Phosphoribosyl-ATP pyrophosphatase is a bacterial enzyme of histidine biosynthesis, and it served here as the target for a nanobody of 117 residues.

Target sequence: MDIIKELYSVILDRQKNPEEGSYTNYLLGKGTEKICKKVGEEAVETAIAAAKGNKSEVIAEIADLEYHVLVLMADMGITLDDVEKELRSRR

Starting nanobody: QLQLVESGGGLVQAGGSMRLSCAASGSVAGYFMGWHRQAPGKQRELVAAIYKDSTDYDDSVKGRFTISRDNTKNTVYLQMNSLKVEDTAVYYCAREVSIITYGSIYWGQGTQVTVSS

The site was largely helical. It combined hydrophobic residues (I3, L7, V10), tyrosines (Y23, Y26, Y67), basic residues (R14, K30, K34, K38) and acidic ones (E41, E42, E61, D64) with a loop running from E19 to S22.

Numbering is sequential along each chain and follows no antibody scheme. Every structure and every effect on binding described here was predicted by computation, not measured. Each variant was made from, and compared with, the best design up to that point, called the baseline. All substitutions were in the binder.

## Variant 1: S54E

S54, in CDR2, only grazed the target's K38. The predicted effect of replacing it with glutamate was positive, and the variant became the baseline. E54 formed salt bridges with target K34 and K38. These apparently outweighed its closeness to the target's like-charged E41, along with the loss of binder Y51's hydrogen bond to D64 and binder K52's salt bridges to E42 and E61.

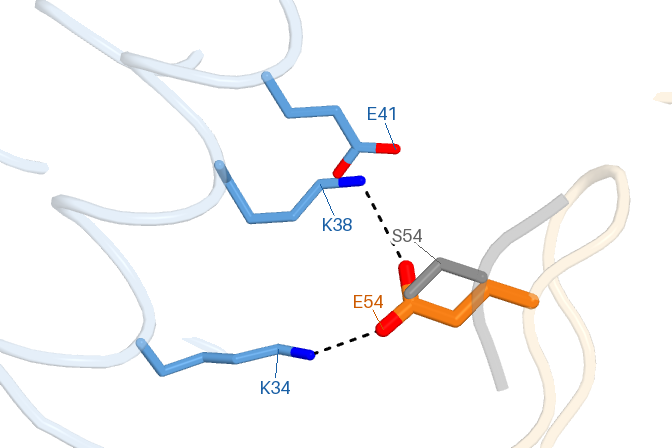
S54E with target K34, K38 and E41, the old side chain in gray, the new one in orange and target residues in blue. Throughout, dashed lines are the polar contacts of just the one model drawn; only those that persist from model to model count as bonds in the text.

## Variant 2: Y51I and T101L

Y51 in CDR2 lay against target Y23, while T101 in CDR3 hydrogen-bonded through its backbone to target R14. Substituting isoleucine and leucine left the score essentially unchanged, and the baseline stood. I51 still met Y23, whereas L101 only brushed R14. Neither original side chain seemed essential, although opposing effects could have cancelled.

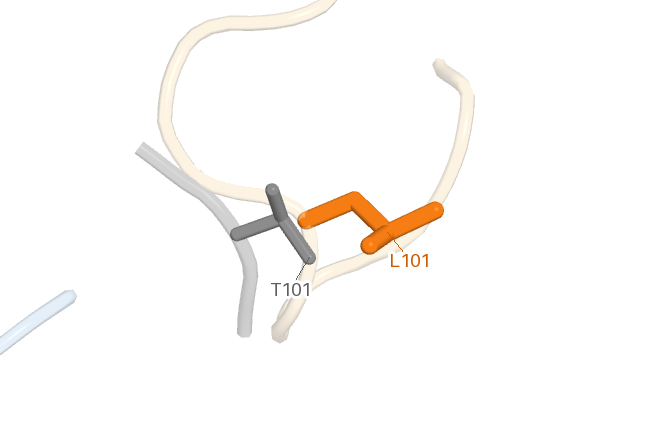
T101L, with no target residue near enough to be drawn.

## Variant 3: I100F

I100, in CDR3, rested on target L7. With phenylalanine in its place, the design scored about level with the baseline and was not kept. The ring reached target I3 and E6 as well as L7, but the wider contact brought no evident gain in this setting.

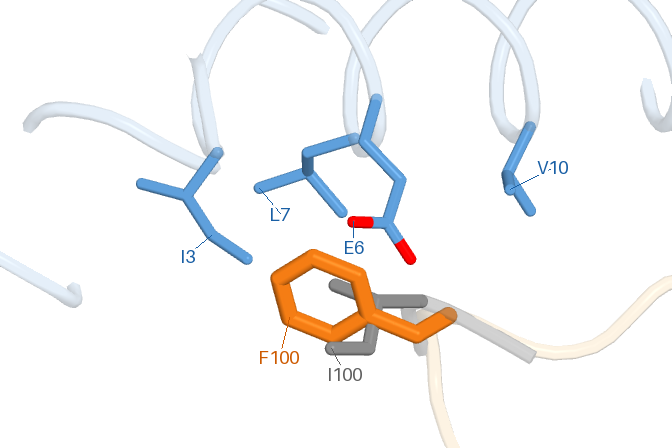
I100F with target I3, E6, L7 and V10.

## Variant 4: I105S

I105, in CDR3, sat against E19 and G21 of the target loop. Serine here was expected neither to help nor to hurt, and the baseline was retained. S105 hydrogen-bonded to the backbone of target E20 and G21, while the binder's H36 lost its hold on E20. The new polar contacts may simply have balanced what was given up.

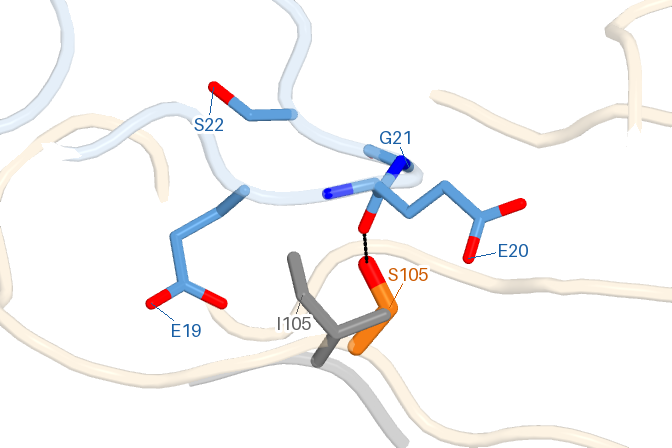
I105S beside target E19, E20, G21 and S22.

## Variant 5: I105Y

The same isoleucine, in contact with target E19 and G21, was changed to tyrosine. This variant was far inferior by the score and was dropped. No reliable binding pose emerged, so its contacts could not be read. One possibility is that the ring was too bulky to fit beside the loop.

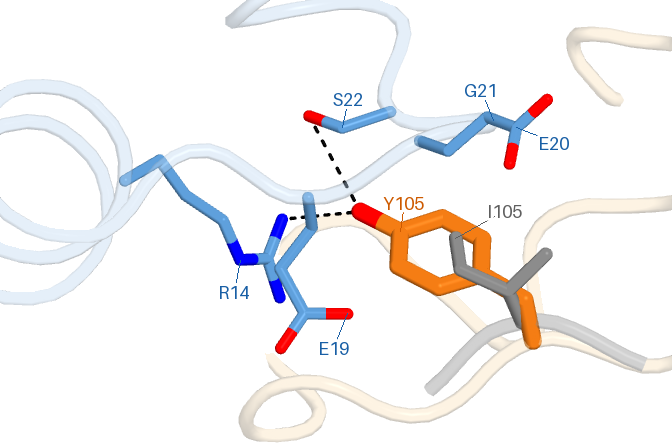
I105Y with target R14 and the loop from E19 to S22.

## Variant 6: I105K

Lysine next replaced I105 at its contact with target E19 and G21. The predicted effect was strongly negative, and isoleucine stayed. K105 formed a salt bridge with target E19 and touched G21 and S22, but it also approached the positive R14. Repulsion may have contributed, and together with the tyrosine result this suggested little tolerance for long side chains here.

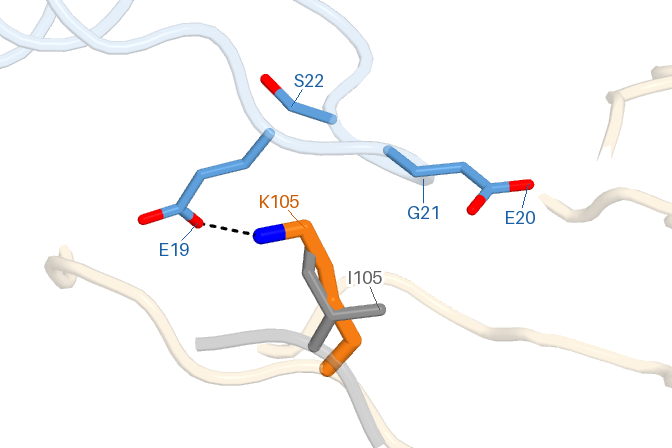
I105K beside target E19, E20, G21 and S22.

## Variant 7: D56Q

D56, in CDR2, lay against target Y26, hydrogen-bonded to it and formed a salt bridge with target K30. Changing it to glutamine was expected to hurt, so the baseline held. Q56 still touched Y26 but made neither polar interaction. A short, charged carboxylate probably suited the neighboring hydroxyl and ammonium groups better than a longer, neutral amide did.

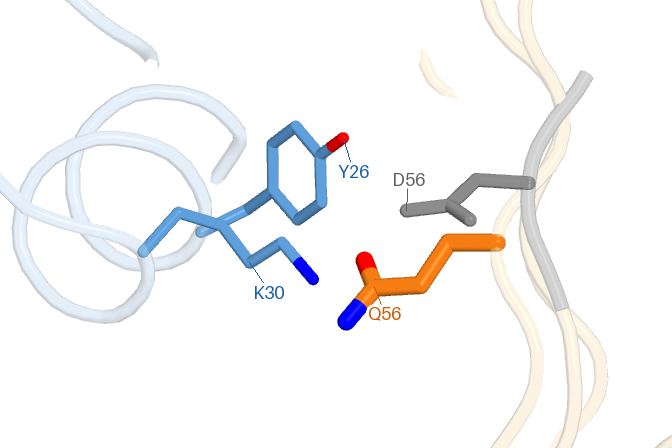
D56Q with target Y26 and K30.

## Variant 8: I100L

I100, the binder's contact with target L7, was exchanged for its isomer leucine. The predicted effect was neutral, and the substitution was not adopted. L100 met the same residue, suggesting that the branching of the side chain mattered little.

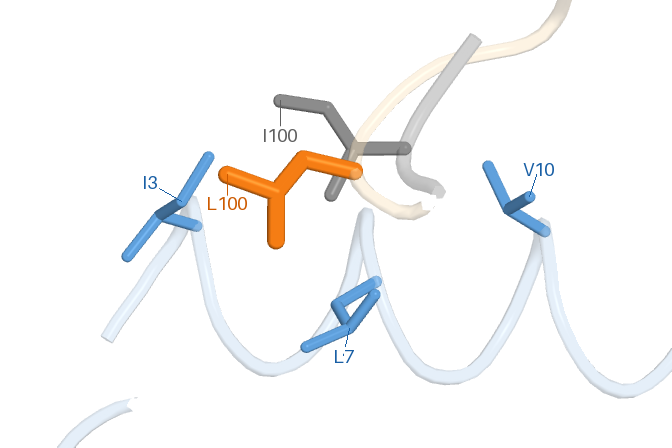
I100L with target I3, L7 and V10.

## Variant 9: Y51R and I105S

Arginine replaced Y51, which leaned on target Y23, and serine replaced I105, which adjoined target E19 and G21. The pair was superior by the score, and both were carried forward.

R51 kept the Y23 contact and added a salt bridge to target D64, despite lying near target K38. Its binder neighbor K52 regained salt bridges to E42 and E61. S105 hydrogen-bonded to the backbone of G21, and binder H36 again lost E20. Since I105S alone had been neutral on the same baseline, the gain probably came from arginine engaging the acidic patch, though the substitutions may have cooperated.

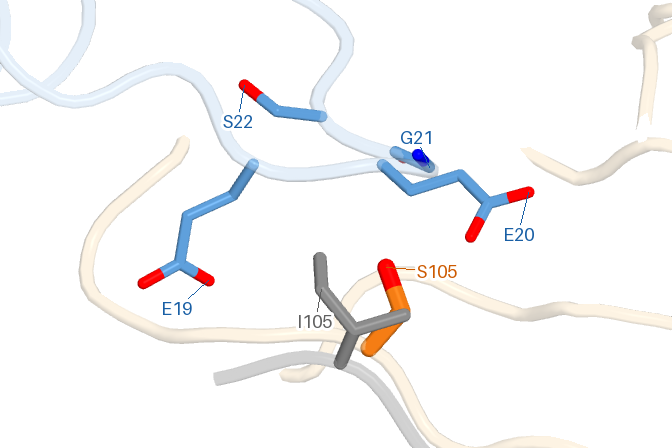
I105S with the target loop residues E19, E20, G21 and S22.

## Variant 10: I100F

In the new baseline I100 touched target L7 and Y67, and phenylalanine was tried there again. This time it was expected to help, and it joined the baseline. F100 spread across target I3, E6 and L7, while binder I99 gained contact with L7 and Y67. The ring had the same partners as in variant 3, so its own contacts did not explain the difference. The benefit may have depended on how the rest of CDR3 settled with R51 and S105 present.

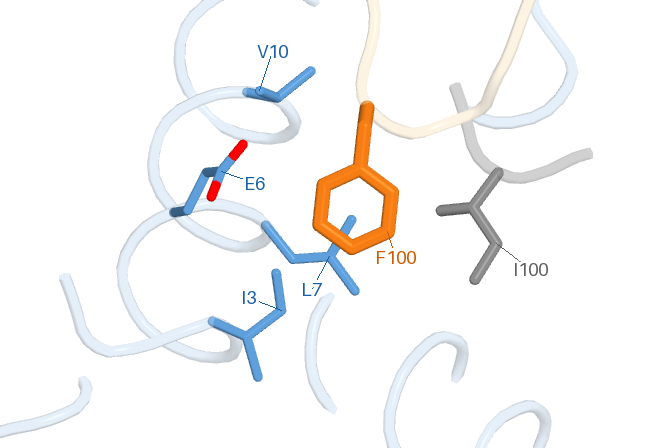
I100F with target I3, E6, L7 and V10, the old binder superimposed on the new pose.

## Variant 11: E96K and F100Y

E96, in CDR3, contacted target S22 and Y23 and hydrogen-bonded to the Y23 backbone, while F100 covered target I3, E6 and L7. Turning them into lysine and tyrosine had a large negative predicted effect, and neither was kept. The complex could not be modelled with confidence. Lysine cannot accept a hydrogen bond as glutamate does, and tyrosine would bring a hydroxyl to a partly hydrophobic surface, but the loss could not be assigned to either alone.

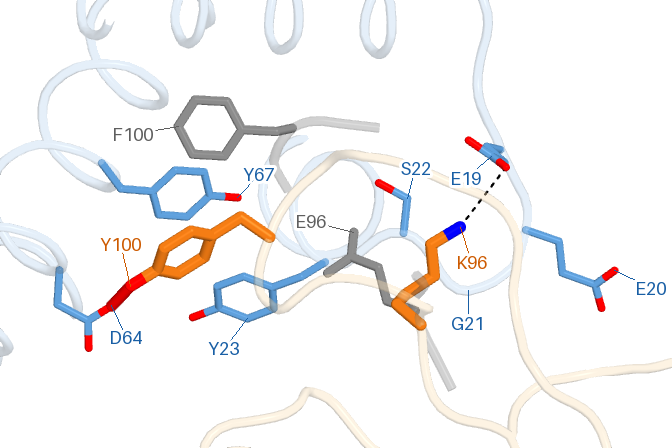
E96K and F100Y with target E19 to Y23, D64 and Y67.

## Variant 12: T101G

T101, whose backbone bonded to target R14, was reduced to glycine. The score hardly moved, and threonine remained. G101 preserved the hydrogen bond, as a residue without a side chain can. Nearby contacts were reshuffled, with binder I99 leaving target L7 and Y67, F100 trading I3 for Y67, and Y102 bonding to E6. The position seemed to contribute mainly through its backbone.

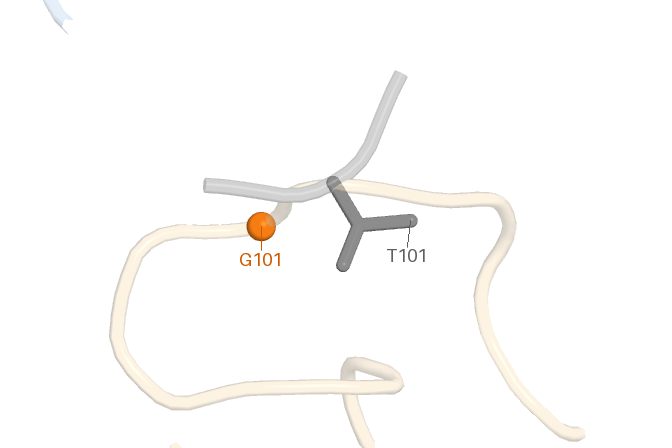
T101G, with the old binder superimposed on the new pose and no target residue close enough to be drawn.

## Variant 13: F32Y and R51Y

F32, in CDR1, nestled among target G21, S22, Y23 and Y26, and R51 touched target Y23 and paired with D64. With tyrosine at both positions, the design was inferior by the score and was set aside. Y32 kept the contacts of phenylalanine. Y51 met Y23 but made no salt bridge, and binder K52 lost its link to E61. Weaker pairing with the acidic patch was a plausible cause, although a cost from the hydroxyl at position 32 could not be excluded.

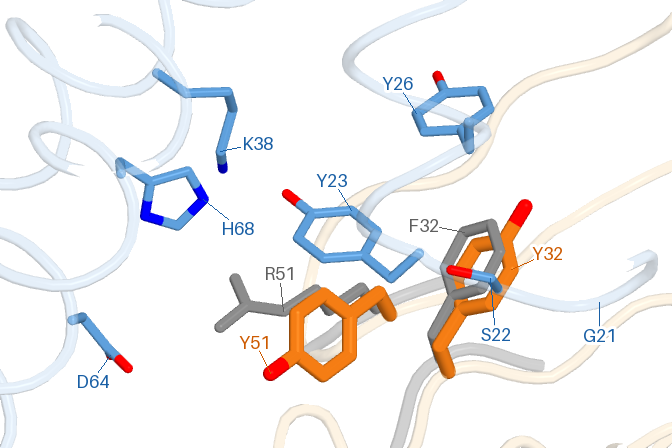
F32Y and R51Y with target G21, S22, Y23, Y26, K38, D64 and H68.

## Variant 14: K52R

K52, in CDR2, formed salt bridges with target E61 and D64. Arginine made no appreciable difference to the prediction, so lysine was retained. R52 held those partners and also reached target E42. The shared positive charge probably mattered more than the group carrying it.

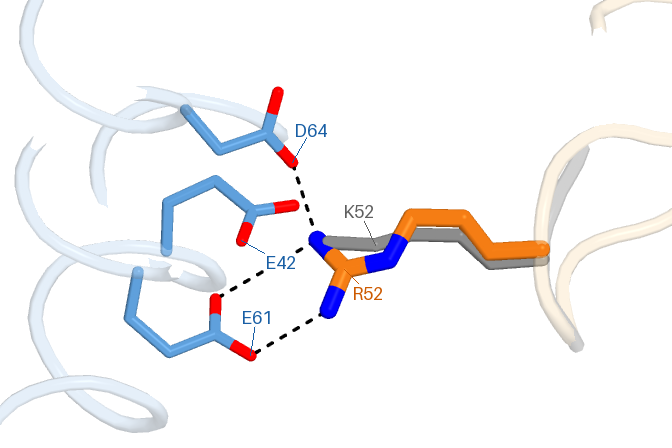
K52R with target E42, E61 and D64.

## Variant 15: F32L

Leucine took the place of F32, whose ring contacted target G21, S22, Y23 and Y26. The substitution was expected to hurt severely and was rejected. L32 touched only Y23, and binder G103 lost a backbone hydrogen bond to target R14. The smaller, nonplanar side chain apparently could not span the surface that the ring had covered.

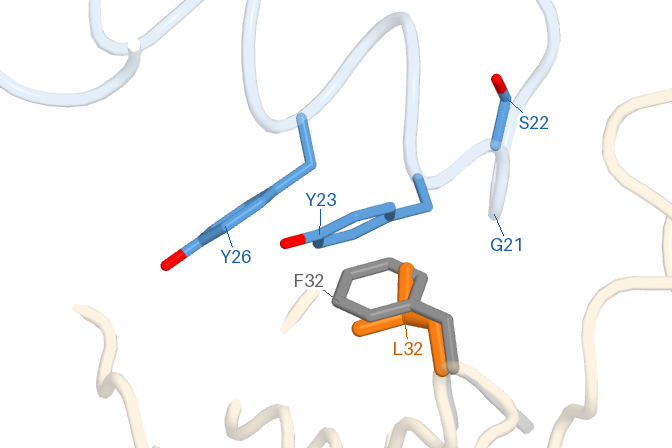
F32L with target G21, S22, Y23 and Y26.

## Variant 16: R51E

R51 lay on target Y23, paired with D64 and close to K38. Reversing its charge gave a variant inferior by the score, and arginine stayed. E51 kept Y23 and formed a salt bridge with K38 in place of the one with D64. The exchange was probably unequal because the surrounding target surface, including E42 and D64, was mostly acidic.

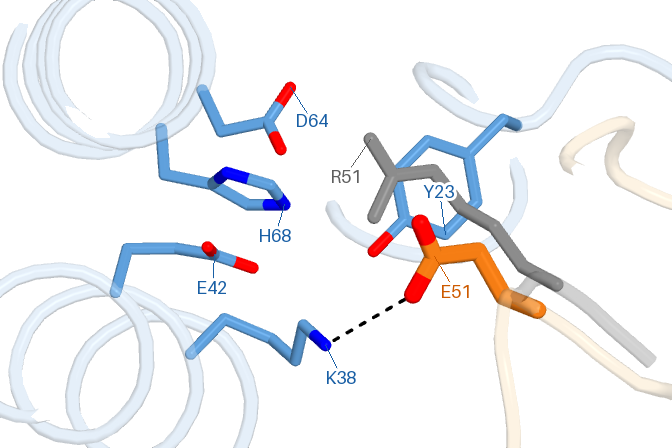
R51E with target Y23, K38, E42, D64 and H68.

## Variant 17: I99L

I99, in CDR3, fitted against target L7 and Y67. A leucine there scored on a par with the baseline and was not taken up. L99 kept Y67 and exchanged L7 for Y23, while binder G103 lost its bond to R14. Either aliphatic side chain seemed adequate for this hydrophobic surface.

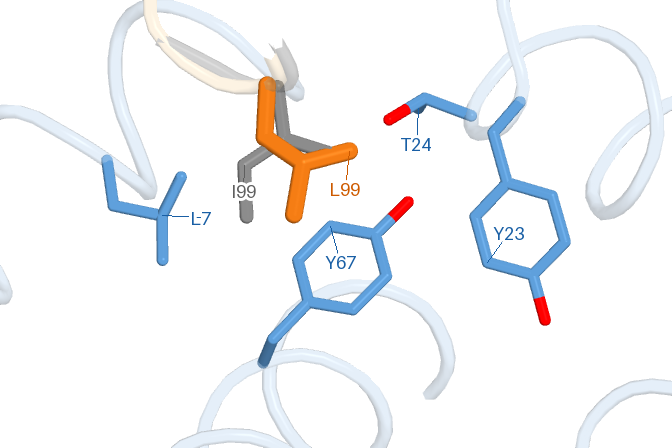
I99L with target L7, Y23, T24 and Y67.

## Variant 18: R51L and I99Y

R51, the partner of target Y23 and D64, became leucine, and I99, next to target L7 and Y67, became tyrosine. Their joint predicted effect was negative, leaving the baseline in place. Both new residues preserved the nonpolar contacts, but the salt bridge to D64 from position 51 vanished, as did binder K52's to E61. This fitted the other losses seen on removing R51, though the bulk of Y99 may also have counted.

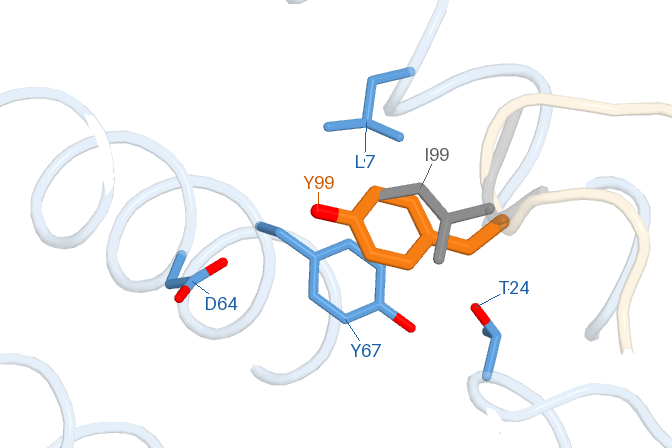
I99Y with target L7, T24, D64 and Y67.

## Variant 19: F32W

F32, seated among target G21, S22, Y23 and Y26, was enlarged to tryptophan. By the score the result was greatly inferior, and phenylalanine was kept. W32 retained only Y23, binder E96 no longer lay against that residue, and binder G103 lost its bond to R14. Since leucine had also fared poorly, the site appeared to select for size and shape as well as hydrophobicity.

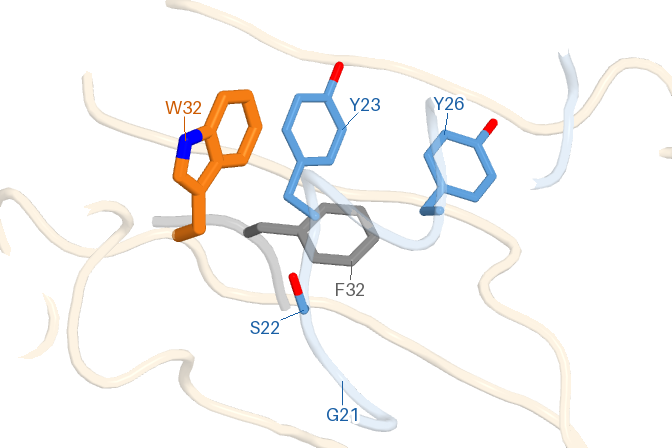
F32W with target G21, S22, Y23 and Y26.

## The resulting design and the target's preferences

The best design overall was variant 10, which carried Y51R, S54E, I100F and I105S. It was far superior to the start by the score, and its interface was predicted with confidence.

Final nanobody: QLQLVESGGGLVQAGGSMRLSCAASGSVAGYFMGWHRQAPGKQRELVAAIRKDETDYDDSVKGRFTISRDNTKNTVYLQMNSLKVEDTAVYYCAREVSIFTYGSSYWGQGTQVTVSS

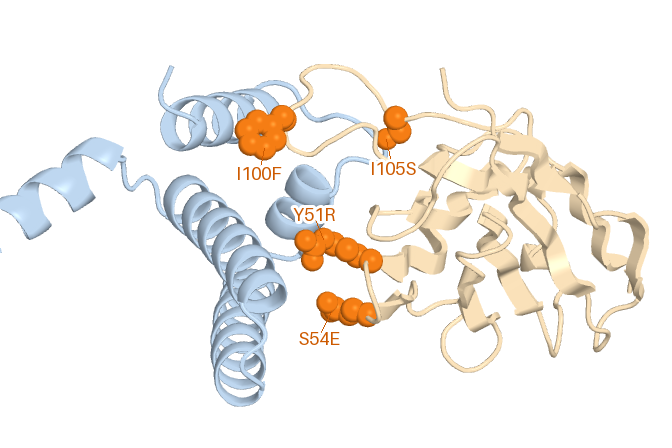
The whole final complex, with the target in pale blue, the binder in pale orange and the side chains that differ from the start as orange spheres.

In CDR2, the predictions favored charges that complemented the target locally: arginine at 51 and lysine or arginine at 52 toward the acidic patch around D64, glutamate at 54 toward K34 and K38, and aspartate at 56 toward Y26 and K30. In CDR1, they favored phenylalanine at 32, fitted against target G21, S22, Y23 and Y26.

In CDR3, they favored isoleucine or leucine at 99 and, once R51 and S105 were present, phenylalanine at 100 over target I3 and L7. Glutamate at 96 bonded to the target backbone and seemed worth keeping, although it was never changed alone. Position 101 needed no particular side chain among those tried, and 105 accepted serine or isoleucine.

The changes to avoid, according to the predictions, were leucine or tryptophan at 32, tyrosine or lysine at 105, a neutral amide at 56, the pairing of E96K with F100Y, and giving up the positive charge at 51. An added salt bridge was not enough by itself: the favored side chains suited both the space available and the surrounding charges.